# Editing a minibinder against a DNA polymerase V subunit

The target is the autoproteolytic subunit of bacterial translesion error-prone DNA polymerase V.

Target sequence: MSSIHIIKGNFKEKMELPIAEGLKAGFPSPAEDYNHETLDFNRDLIRNPEATFYGKVEGDSMIEAGINDGDIAVIDRSIEAQDGDIVVGYINDEFTIKYLDLRHRKDGYIELRPANKDFKPIRIDADDDFEVWGVVIWTIKRWK

Starting binder sequence: MKEMTREELLAEIARLVRAGRVKKILFIALFEDGEVVEHLIDAEVDMEAAIREAEETMAYFEEKYGDEAEQFALLPPSSEEEAEARRR

All structures and binding effects here are model predictions, so experiments might show something different.

## 1. M1G

Binder M1, in the opening loop, rests against target I72 and R142. In the M1G variant, predicted recognition of the target is poorer than in the parent, the starting design.

The glycine backbone hydrogen-bonds to target D69, but the binder shifts and its M4 loses a backbone bond to target R142. The methionine side chain probably helps hold this loop in place.

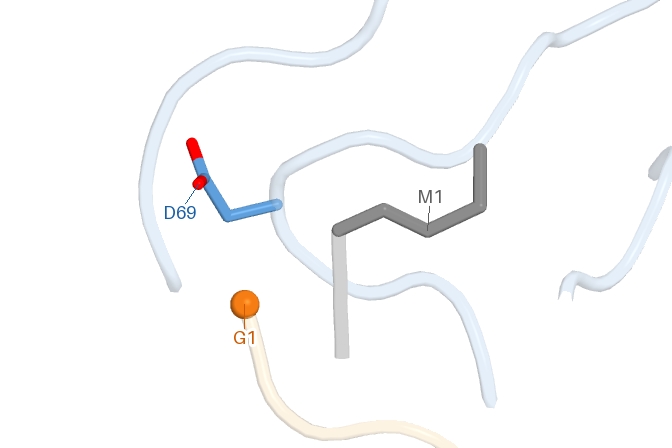
M1G near target D69, with the old binder laid onto the new pose; the old side chain is gray, the new residue orange and the target blue. The close-ups each come from a single predicted structure, whose polar contacts are dashed; the text goes by what most predictions agree on, which may be fewer bonds.

## 2. F72G

Binder F72, on strand 3, packs against target I140 and R142. The prediction for F72G is greatly reduced binding.

Glycine only grazes target residues 140 to 143, and the pose moves. Removing the ring likely sacrifices buried surface and makes the strand more flexible.

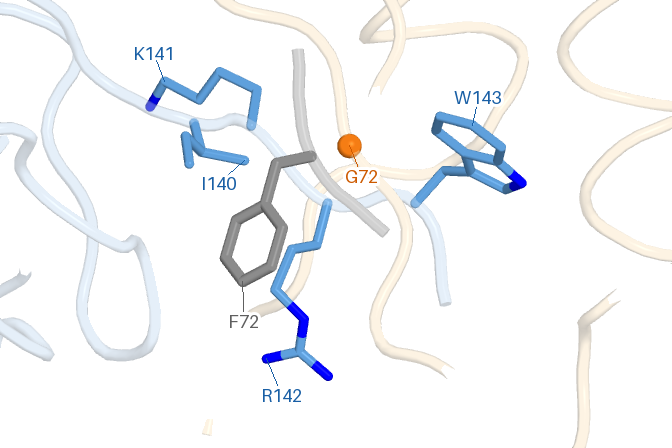
F72G beside target I140, K141, R142 and W143, with the old binder laid onto the new pose.

## 3. F72D

F72D replaces the same ring with aspartate, next to target I140 and the positively charged R142. Predicted affinity worsens sharply.

No reliable bound arrangement emerges. A nearby opposite charge apparently cannot make up for lost hydrophobic packing.

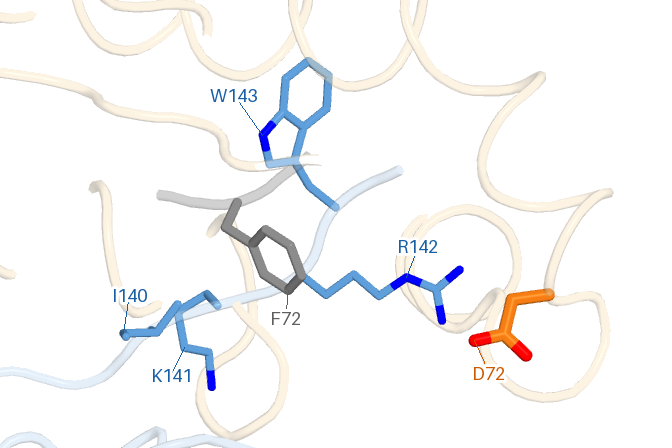
F72D laid onto the parent's pose, with target I140, K141, R142 and W143.

## 4. F72W

F72W puts a larger aromatic ring where phenylalanine meets target I140 and R142. The edit severely compromises modelled affinity.

Tryptophan keeps both contacts and adds target K141, but binder E3 loses target W143 and K144, and binder M4 loses target K141. The extra bulk may crowd the binder's opening loop.

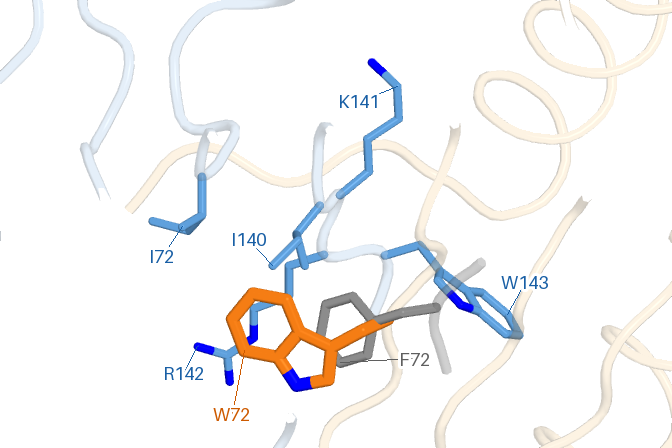
F72W among target I72, I140, K141, R142 and W143.

## 5. A73E

Binder A73, on strand 3, forms a backbone hydrogen bond with target K141. With A73E, computed affinity goes far down.

The variant cannot be placed on the target with confidence, so contacts offer no explanation. A long, charged side chain may fit poorly where the strands pair.

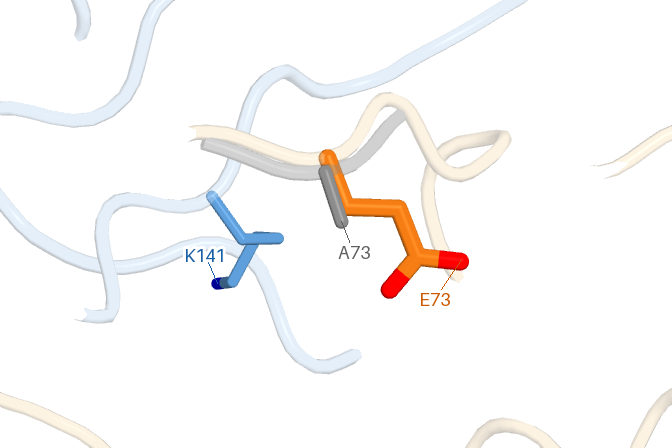
A73E laid onto the parent's pose, beside target K141.

## 6. E3D

Binder E3, in the opening loop, lies against target R142, W143 and K144. In the E3D variant, predicted recognition is poorer than in the parent.

Aspartate makes a salt bridge with target R142, but the packing disappears, as does the backbone bond from binder M4 to that arginine. With charge unchanged, the shorter reach is the likely cause.

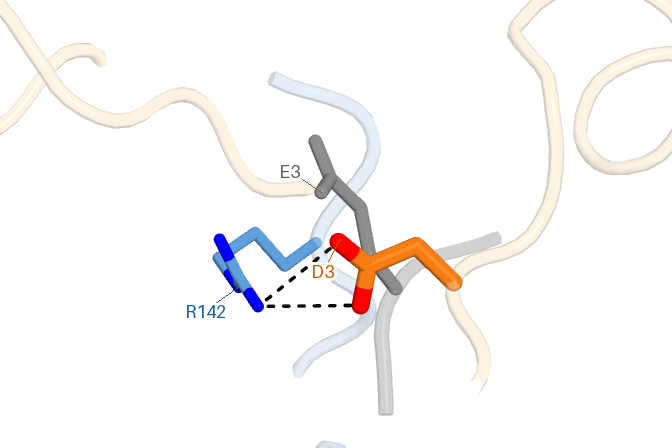
E3D and target R142, with the old binder laid onto the new pose.

## 7. Q71L

Binder Q71, on strand 3, meets target W143 and K144 through both backbone hydrogen bonds and packing. The prediction for Q71L is greatly enhanced binding, and this variant becomes the parent.

Leucine keeps those contacts, while the pose adjusts and binder F27 reaches target W143. A nonpolar side chain plausibly makes a better hydrophobic seat for the tryptophan than glutamine's amide does.

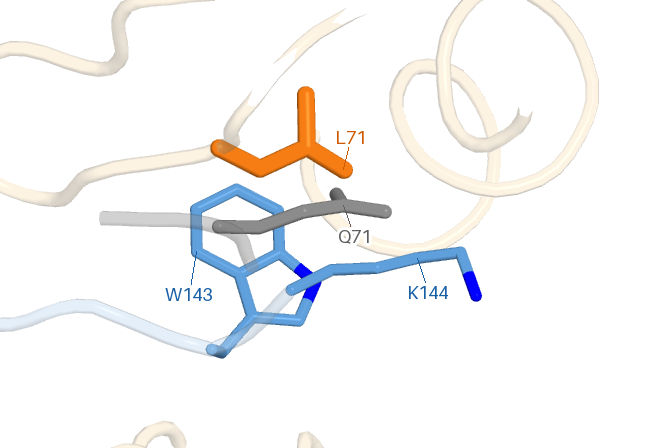
Q71L beside target W143 and K144.

## 8. R15Y

In the new parent, binder R15 on helix 1 hydrogen-bonds to the backbone of target I63. With R15Y, predicted affinity worsens greatly.

Tyrosine finds no lasting contact, although binder E12 gains a salt bridge with target K141. A rigid ring probably cannot copy the way flexible arginine reaches a backbone carbonyl.

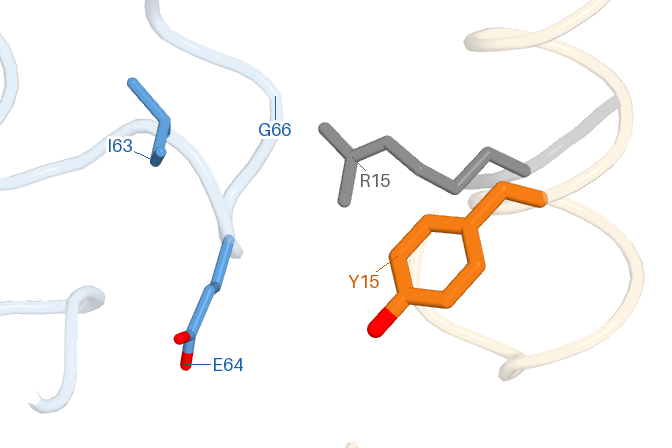
R15Y near target I63, E64 and G66.

## 9. M4R

Binder M4, in the opening loop, touches target K141 and pairs its backbone with target R142. The M4R edit compromises modelled affinity.

Arginine forms a salt bridge with target D71 but lies against the like-charged target K141. The backbone bond is lost, along with binder E3's packing on target W143 and K144. Repulsion and loop displacement seem to outweigh the new bridge.

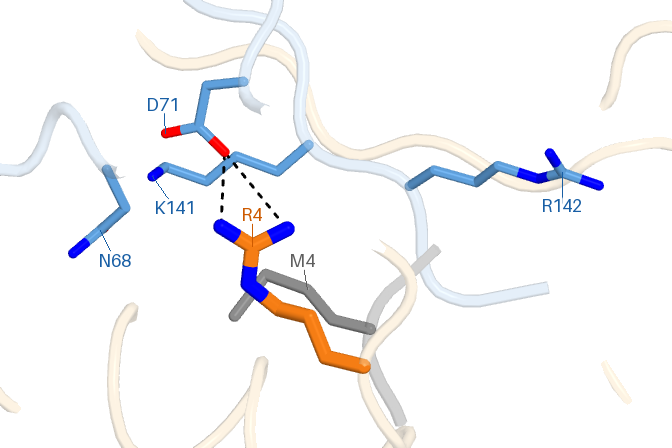
M4R among target N68, D71, K141 and R142.

## 10. L16Y

Binder L16, on helix 1, covers target A65 and G66. With L16Y, computed affinity drops steeply.

Tyrosine hardly reaches either residue, and in the shifted pose binder M1 loses target I72, I140 and K141. These small target residues probably allow a close approach that suits leucine better than a long, polar-tipped ring.

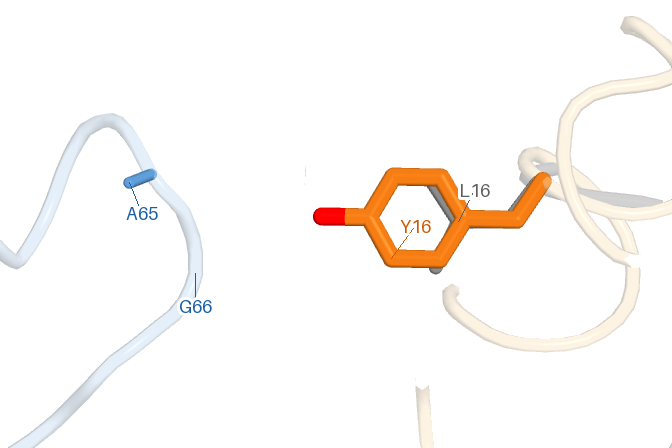
L16Y by target A65 and G66, with the old binder laid onto the new pose.

## 11. S78T

Binder S78, in the loop after strand 3, just brushes target Y99. In the S78T variant, predicted recognition is far poorer than in the parent.

Threonine packs against target A65 and hydrogen-bonds to its backbone, while its own backbone bonds to target Y99. However, binder M1 comes away from target I72, I140 and K141. The local gains may require a pose that serves the rest of the interface less well.

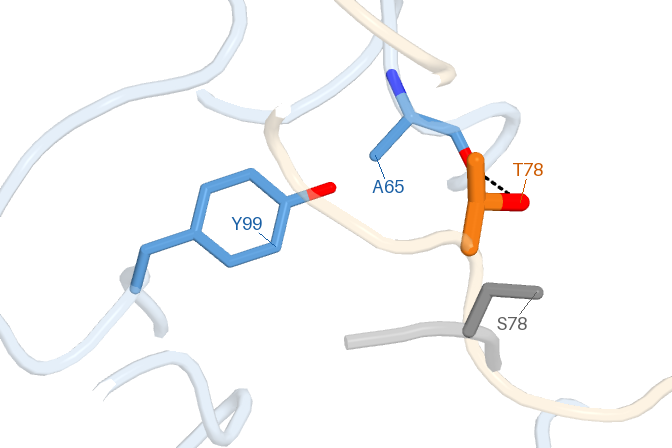
S78T with target A65 and Y99.

## 12. F72W

F72W is now made in the parent carrying Q71L, where binder F72 touches target M15, I140 and R142. The prediction is much weaker binding.

Tryptophan trades target M15 for I72 and K141, while binder M1 loses target I72, I140 and K141. As before, the larger ring appears to compete with the opening loop for space.

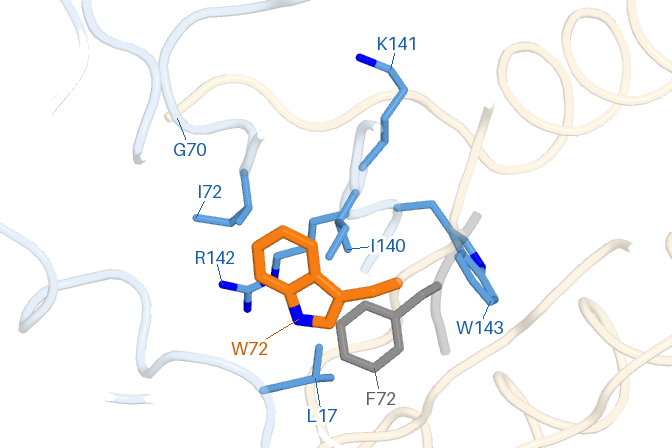
F72W among target L17, G70, I72, I140, K141, R142 and W143.

## 13. E70Y

Binder E70, on strand 3, lies against target R142 and forms a salt bridge with it. With E70Y, predicted affinity worsens sharply.

Tyrosine instead packs against target W143 and makes backbone bonds to W143 and K144, while binder F72 now pairs with target K141. This suggests that the strand slips out of register once the salt bridge is gone.

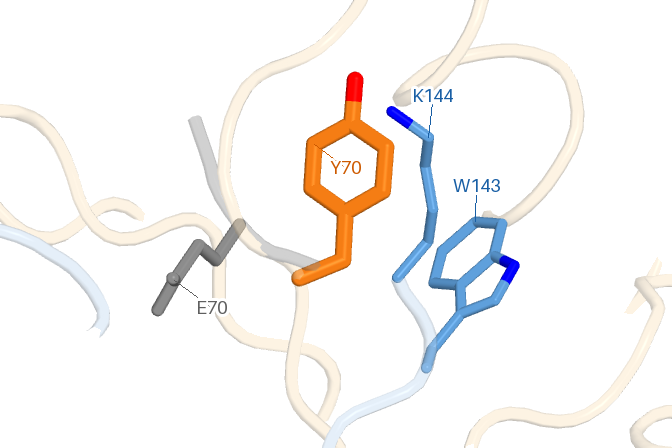
E70Y by target W143 and K144, with the old binder laid onto the new pose.

## 14. E84W

Binder E84, on helix 3, forms a salt bridge with target R103. The E84W edit leaves modelled affinity about the same and is not carried forward.

Tryptophan spreads over target D83, G84, Y99, L100, D101, R103 and R113. That gain may be cancelled by losing the bridge and binder E80's contacts with target G84 and Y99.

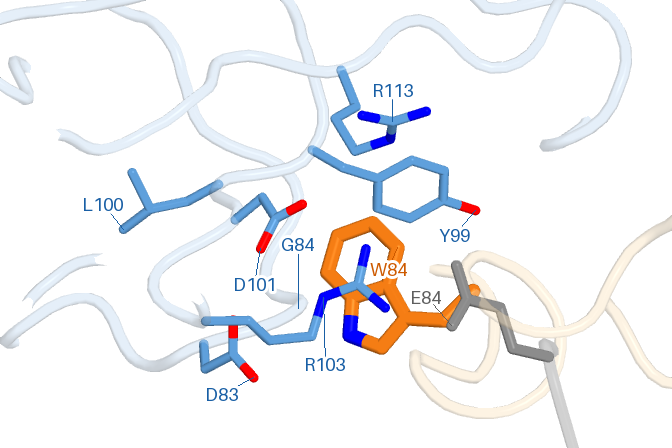
E84W among target D83, G84, Y99, L100, D101, R103 and R113.

## 15. A73L

A73L enlarges the binder alanine whose backbone pairs with target K141, this time without adding charge. Computed affinity goes far down.

Leucine keeps the bond and touches target W143, but the pose shifts and binder M1 and E3 lose packing. Taken with A73E, this points to size as the likely constraint.

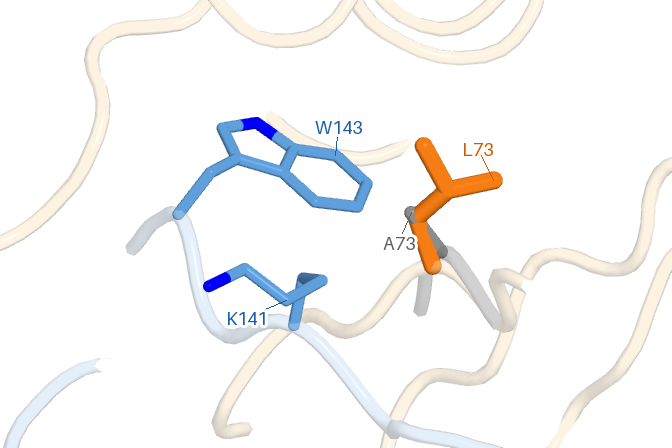
A73L beside target K141 and W143.

## 16. P76M

Binder P76, on strand 3, rests on target W138. In the P76M variant, predicted recognition improves over the parent, and the edit is kept.

Methionine holds the same contact, and binder K24 now also packs against target W138. A flexible nonpolar chain may fit the indole ring better than proline does.

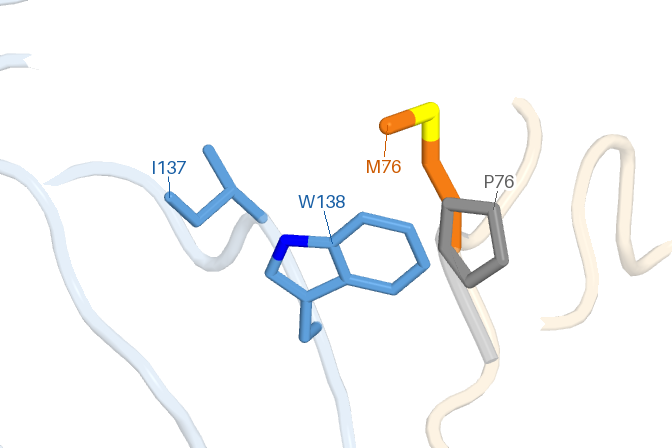
P76M beside target I137 and W138.

## What this target wants from a binder

The best design carries Q71L and P76M and is predicted to bind far better than the start.

Final binder sequence: MKEMTREELLAEIARLVRAGRVKKILFIALFEDGEVVEHLIDAEVDMEAAIREAEETMAYFEEKYGDEAELFALLMPSSEEEAEARRR

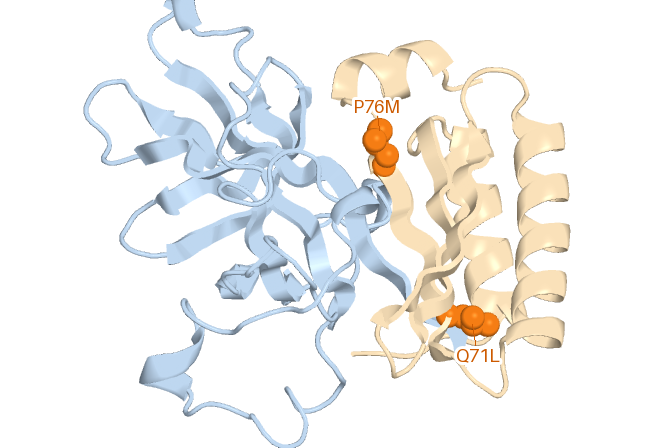
The final complex, with the target pale blue, the binder pale orange and its changed side chains, L71 and M76, as orange spheres.

The predictions favor a binder strand that pairs with the target's last strand, through the backbones of binder L71, A73 and L75 and target T139, K141, W143 and K144. They also favor nonpolar company for the target's tryptophans: binder L71 joins L9, F27, M58 and F61 around target W143, while binder M76 joins L26 and L74 on target W138.

Along the binder strand, the preferred residues among those tried are glutamate at 70, facing target R142, phenylalanine at 72 and a small alanine at 73. Elsewhere on the binder, the predictions favor keeping M1, E3 and M4 in the opening loop, a long hydrogen-bond donor at 15, leucine at 16 and serine at 78. Position 84 accepts either glutamate or tryptophan.

The edits to avoid are those that strip away packing or gain a local contact while dislodging the opening loop or the strand pairing. In these predictions, a new salt bridge or a larger ring does not repay that cost.